Target, the cold shock-like protein CspE: MVYGIVKWFNKDQGWGFITTKDGRDIFVHYSGIVDDEDGFKHIRKGDRVKFKIVKGNKGLQANNVIVVERKDFEK

Starting binder: SLAELRREYRIYLNMLRGAERMIRRKLARIAAGEAGAEEEEEEDEDEDDEEVIRILRAGAYFFRGELEDLARKIAAQ

Predicted complex (target, then binder):
């Protein structure tokens, strides 16, 4: 598992990018995000996430994406 | 299966078309619609627009590559 910060995610398009600590941007598709509650895949710009980098026929992308710290004002 | 490959192709095609539309809309706004307001707001909003366009272009490039690979796999079925 690696950690990153969500750089950009568009809910209407279903994809975005996560920036790793070494500065690389990793593609994330909505299907690679673990549901938090009954089908909601809540990742937003600024969220800290953990995930696996997988290599498939689509190149490198994030899978098993889990929010570990949400970007909000109380936290 | 062939049906799964075709479905996946359509999904990536839709994402590519969406990214291209968003890029065109943002570029058109930059070129045409900023004459009055952009002078005072060019700092963050211009950087944000350029960053978003860069992200959208990276996505489009990724989707084109996936579509080419899927097309070859479909043709090989």
């Amino acid at each position: 598992m690696v950690y990153g910060i969500v750089k950009w995610f568009n809910k209407d398009q279903g994809w975005g990018f996560i920036t790793t600590k070494d500065g690389r941007d990793i593609f994330v598709h909505y299907s690679g995000i673990v549901d938090d509650e009954d089908g909601f895949k809540h990742i937003r710009k600024g969220d800290r996430v953990k995930f696996k980098i997988v290599k498939g026929n689509k190149g490198l992308q994030a899978n098993n994406v889990i929010v570990v710290e949400r970007k909000d004002f109380e936290k | 299966s062939l049906a799964e490959l075709r479905r996946e192709y359509r999904i990536y095609l839709n994402m590519l078309r969406g990214a291209e539309r968003m890029i065109r809309r943002k570029l058109a706004r930059i070129a045409a619609g900023e004459a009055g307001a952009e002078e005072e707001e060019e700092e963050d909003e211009d950087e944000d627009d350029e960053e978003v366009i860069r992200i959208l272009r990276a996505g489009a490039y990724f989707f084109r590559g996936e579509l080419e690979d899927l097309a070859r796999k479909i043709a090989a079925q």

The site is a face of the target's strands, with exposed aromatics W8, W15, F17, F27 and H29, K7 at one edge and the G56–G59 loop at another. The binder's helix 2 lays I55, L56, A58, F62 and F63 across this face and reaches the loop with E66, while helix 1 contributes M15 and M22. All structures and binding effects here come from computation, not measurement. Each round modifies the template, meaning the best design so far.

Round 1 is Y12W/A60E. Y12, on helix 1, only grazes the target's Q61, and A60, on helix 2, has no steady contact. There is reason to expect that the pair makes binding stronger. W12 rests against the target's F27, while E60 stays out of contact. The larger indole plausibly reaches aromatic surface that tyrosine misses, though neither substitution is tested alone. Both enter the template.

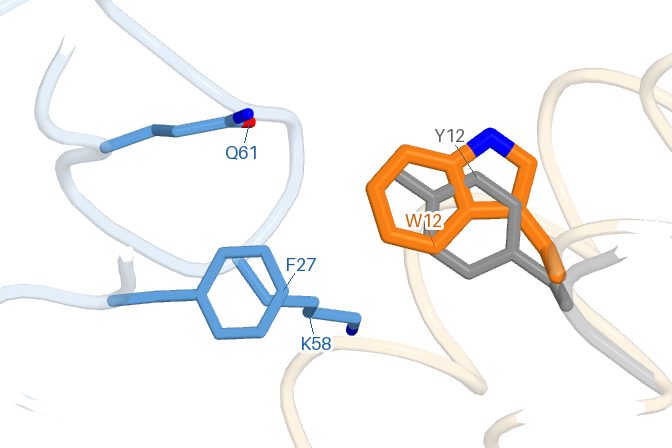
Y12W near the target's F27, K58 and Q61, with the old side chain gray, the new one orange and target residues blue. Throughout, dashed lines are the polar contacts of just the one model drawn; the text counts only contacts that most of the models share.

Round 2 is E51R/L56M/Y61F, all on helix 2. E51 forms a salt bridge with the target's K7, L56 sits against its W8 and W15, and Y61 lies along its K58. The variant shows far poorer predicted binding. It cannot be placed reliably on the target, so its contacts are unknown. Putting a positive charge where an acid paired with lysine is one suspect, but the flexible methionine or the missing hydroxyl could also matter.

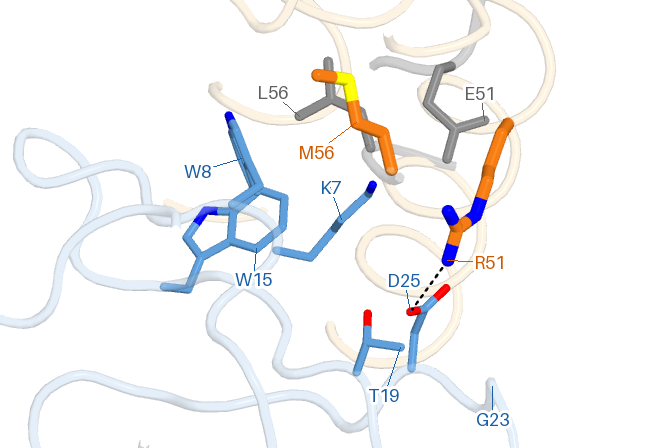
L56M and E51R with the target's K7, W8, W15 and D25.

Round 3 is G18S/G59W/E66Q. The binder's G18 brushes the target's Q13, and the binder's G59 brushes the target's W15 and F17. E66 hydrogen-bonds to the side chain and backbone of the target's N57. This variant is predicted to bind much less strongly. Again no trustworthy complex emerges. Glycine lets a helix lie close to a surface, and tryptophan may simply have no room here, although the other substitutions cannot be cleared.

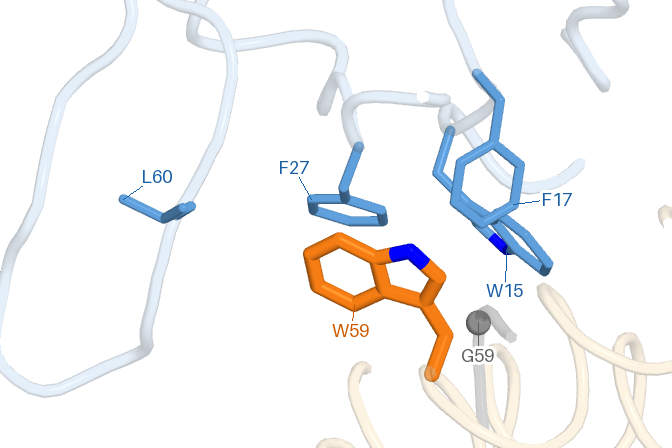
G59W on the binder, with the target's W15, F17, F27 and L60.

Round 4 is R6Q, at a helix 1 position with no lasting target contact. Its predicted effect on the target: a probable wash. Q6 makes no contact either, so the lost charge seems to matter little. The template keeps R6.

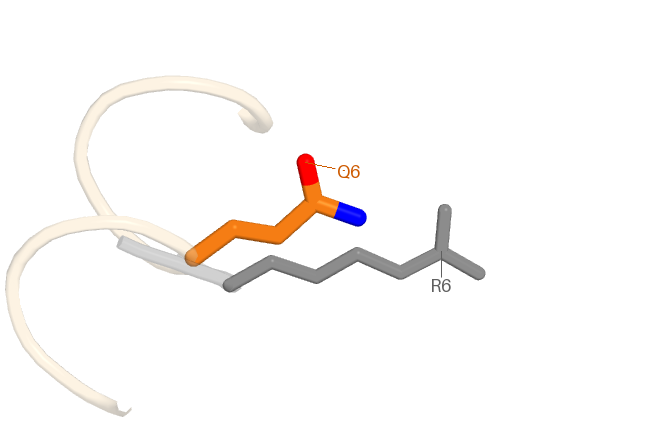
R6Q, with no target residue close enough to draw.

Round 5 is M15L/F62R. M15 touches the target's W15 and H29, and F62 its F27, G59 and L60. There is reason to expect that binding is neither stronger nor weaker. L15 keeps only H29. R62 lies against the target's F27, K58 and G59 and hydrogen-bonds to the backbone of G59 and L60. Elsewhere the binder's V52 settles onto the target's W8, and E66 loses its backbone bond to N57. Gains and losses may cancel, and neither substitution is kept.

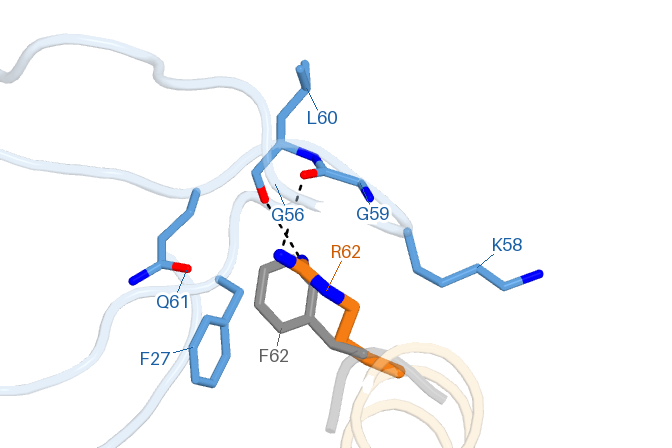
F62R with the target's F27, K58, G59 and L60.

Round 6 is D44K/V52I/E66Q, on helix 2. D44 is clear of the target, V52 skims the target's W8, and E66 is hydrogen-bonded to the target's N57. The variant shows poorer binding in the prediction. K44 and I52 gain no contact, and Q66 only grazes N57 and K58. The binder's D69 picks up the target's K58, but A58 leaves F17. A neutral amide may hold this lysine-bearing loop less well than a carboxylate, though the blame cannot be assigned to it alone.

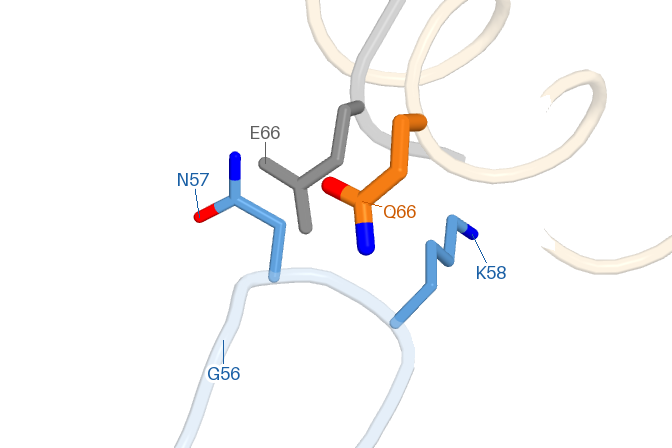
E66Q with the target's G56, N57 and K58.

Round 7 is A19V/I55L. A19, on helix 1, just reaches the target's W15, while I55, on helix 2, contacts its K7, W8 and F17. The variant is predicted to bind less strongly. V19 now presses on W15, but L55 loses K7, and the binder's E66 fits less closely against the target's N57. Isoleucine's branching may suit this spot better, or valine may nudge the helices out of position. An added hydrophobic contact does not guarantee a gain.

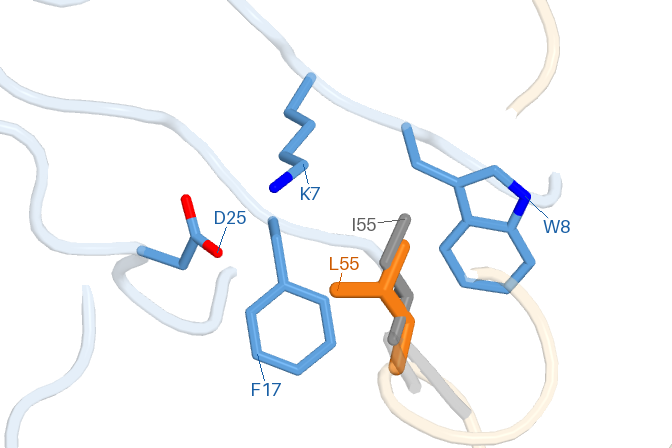
I55L with the target's K7, W8, F17 and D25.

Round 8 is E43S, early in helix 2, where the glutamate makes no steady contact. On the target, this is a predicted wash. Serine is equally uninvolved, and the template stands.

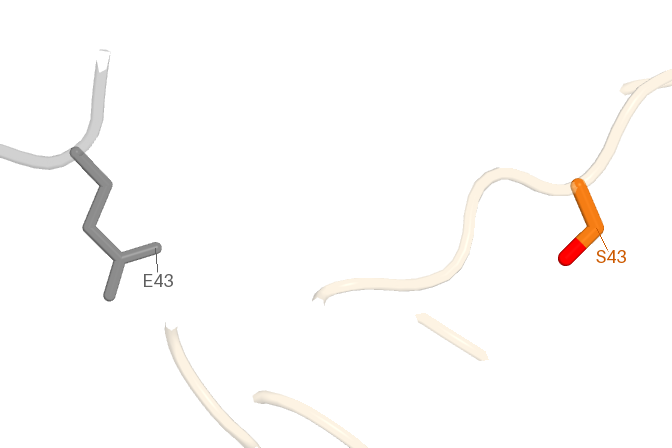
E43S, with the old binder laid onto the new pose and no target residue near enough to show.

Round 9 is F63I. F63, on helix 2, lies against the target's W15 and F27. There is reason to expect that F63I makes binding stronger. I63 keeps both partners, and the changes appear nearby: F62 reaches the target's G56, and the backbone of the binder's G65 hydrogen-bonds to the target's N57. E66 gives up its contact with the N57 side chain but retains the backbone bond. The smaller hydrophobe may let helix 2 seat better against the loop. F63I joins the template.

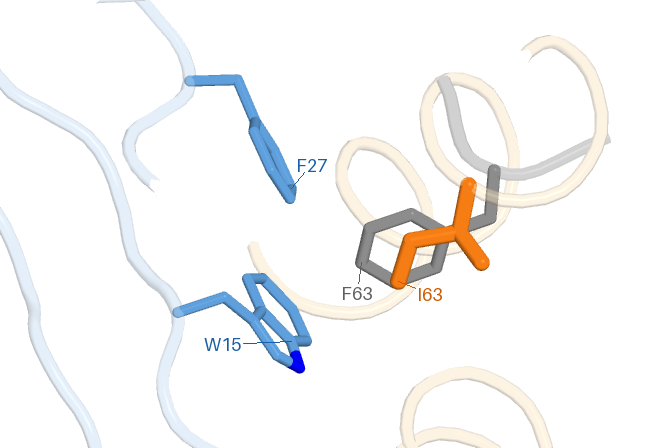
F63I with the target's W15 and F27.

Round 10 is E43S/A58K/Y61T. E43 is away from the interface, A58 touches the target's F17, and Y61 flanks the target's K58. The variant shows poorer modelled binding. The binder's new K58 keeps F17 and forms a salt bridge with the target's D25, but also approaches the like-charged K7. T61 hardly reaches the target's K58, and S43 touches nothing. Either the repulsion or the lost ring could explain the decline.

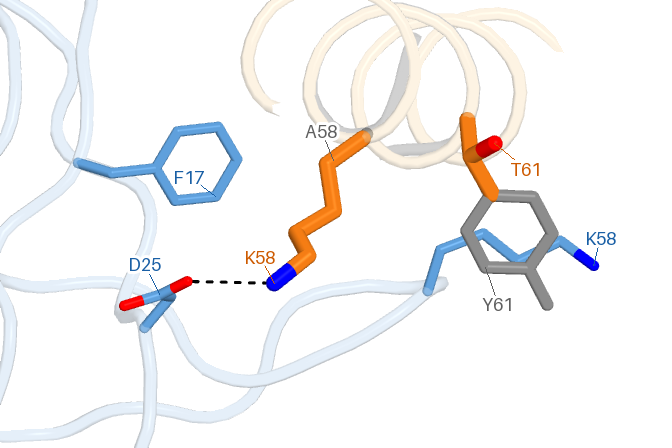
A58K and Y61T with the target's F17, D25 and K58.

Round 11 is M22Y/Y61D/E66N. M22 contacts the target's Q13, Y61 its K58, and E66 the backbone of its N57. The variant is expected to bind far less strongly. Y22 merely skims the target's N10, D61 has no steady partner, and N66 makes only glancing contact with the loop. The binder's A58 also loses F17, and F62 loses G56 and Q61. Shortening both loop-facing side chains plausibly loosens this end of the interface, and an acid at 61 does not pair with the nearby lysine.

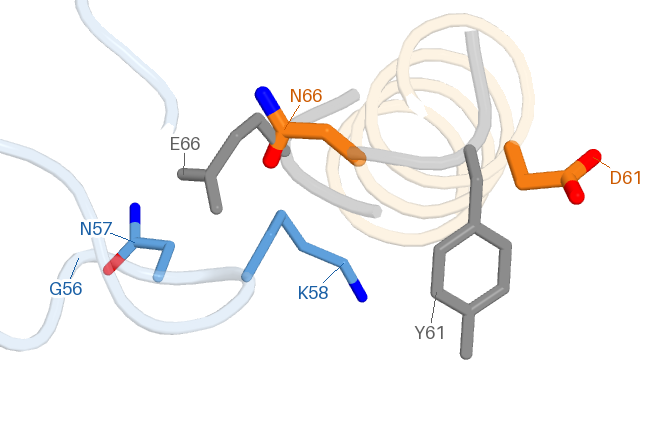
E66N and Y61D with the target's G56, N57 and K58.

Round 12 is E43S/E47M/A58K. E43 has no partner, E47 grazes the target's W8, and A58 meets its F17. The combination on the target: a predicted wash. S43 stays free, and M47 lightly touches the target's K7, W8 and K45. The binder's K58 again contacts F17 and bridges to D25, this time without crowding K7. Lysine thus seems tolerable here, which shifts suspicion in round 10 toward Y61T. Nothing is carried forward.

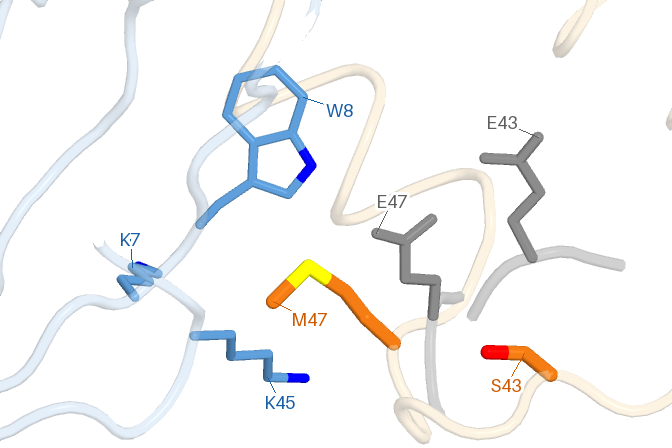
E47M and E43S, with the target's K7, W8 and K45.

Round 13 is N14Y/M22P/F62M. On helix 1, N14 skims the target's Q13 and M22 rests on it. F62 nestles among the target's F27, G56, G59, L60 and Q61. There is reason to expect much weaker binding. Y14 only brushes the target's D12, P22 has no contact, and M62 gains K58 but loses G56 and L60. The binder's G65 loses its bond to N57, despite gains elsewhere: A19 meets the target's W15, E51 its K7 and E66 its N57. Proline probably disturbs helix 1, and methionine may fill the space beside the loop less well than a ring.

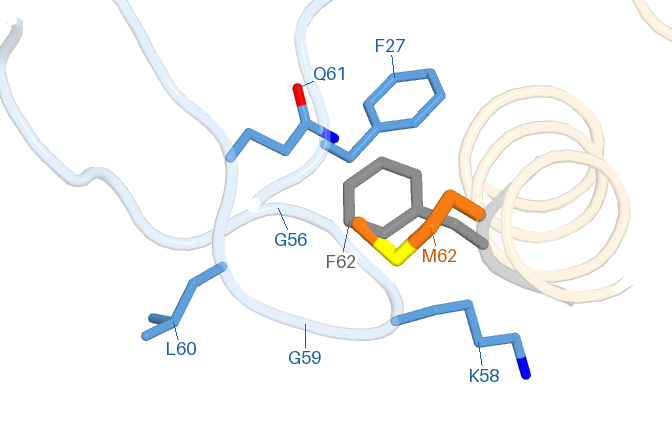
F62M with the target's F27, G56, K58, G59, L60 and Q61.

Round 14 is E43S/Y61T. E43 is out of contact, and Y61 lies against the target's K58. The variant shows poorer computed binding. Neither new side chain holds the target. The binder's F62 loses G56 and G65 loses its bond to N57, although D69 gains one there. Since E43S was neutral earlier, Y61T is the likely cause: threonine is too short to cover the lysine's aliphatic stem as a ring can.

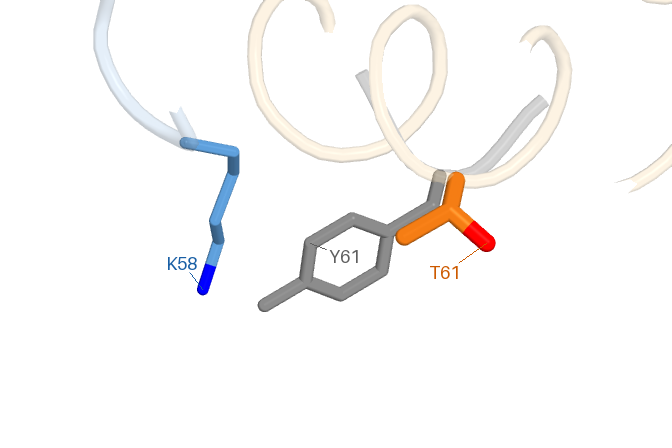
Y61T with the target's K58.

Round 15 is E43S alone, now on the template containing I63, where E43 still has no partner. The variant is predicted to bind about as strongly as the template. S43 makes no contact, which supports attributing the previous loss to Y61T. It is not adopted.

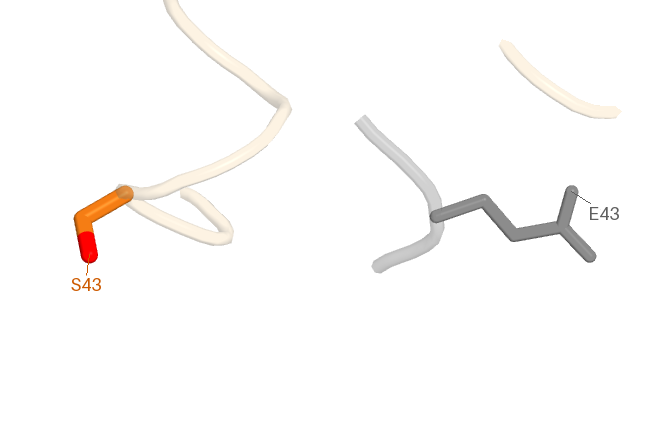
E43S, with the old binder overlaid on the new pose and no target residue within drawing range.

Round 16 is G36K, in the binder's connecting loop, where glycine has no steady target contact. Its modelled effect on the target: a probable wash. The lysine finds no partner either, and G36 stays.

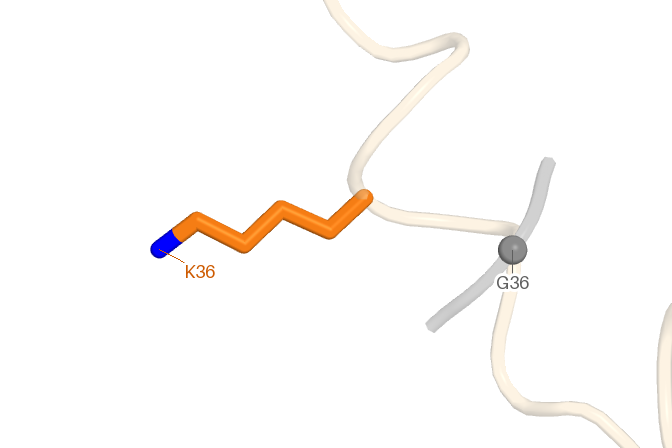
G36K, with the old binder superposed on the new pose and no target residue nearby.

Round 17 is E43S/D44E/D69L, all on helix 2. E43 and D44 are off the interface, while D69 touches the target's N57. There is reason to expect that the combination makes binding stronger. S43 and E44 remain free, and L69 sits against N57, so the contacts alone do not explain the gain. Leucine may bury against the loop more cheaply than a charged aspartate, and both leucine and glutamate favor helices more than aspartate does. All three substitutions are kept, with no single one credited.

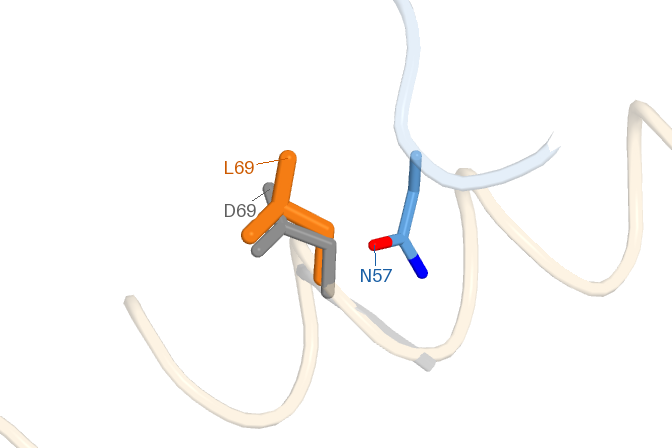
D69L with the target's N57.

The best design carries Y12W/E43S/D44E/A60E/F63I/D69L. It has a confidently modelled interface and is predicted to bind far better than the start.

Its sequence: SLAELRREYRIWLNMLRGAERMIRRKLARIAAGEAGAEEEEESEEDEDDEEVIRILRAGEYFIRGELELLARKIAAQ

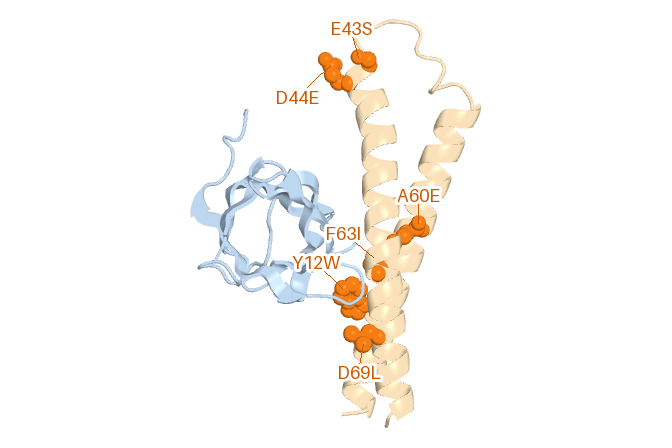
The whole final complex, with the target pale blue, the binder pale orange and side chains that differ from the start as orange spheres.

The predictions favor a binder that covers this target's aromatic face with well-fitted hydrophobes. On helix 2, V52, I55, L56, A58 and I63 cover the target's W8, W15, F17 and F27, with isoleucine preferred to phenylalanine at 63. From helix 1, W12 and M15 meet the target's F27, H29 and W15, and M22 meets its Q13. The target's loop is best served by an aromatic at 61 along its K58, a large side chain such as phenylalanine at 62, and the G65 backbone, E66 and L69 around its N57.

The predictions argue most clearly against a short side chain at binder position 61. Bulk at 59, proline in helix 1, a positive charge at 51, an amide at 66 and A19V/I55L all accompany predicted losses, though only in combinations. Single substitutions away from the site, at 6, 36 and 43, leave predicted binding about the same.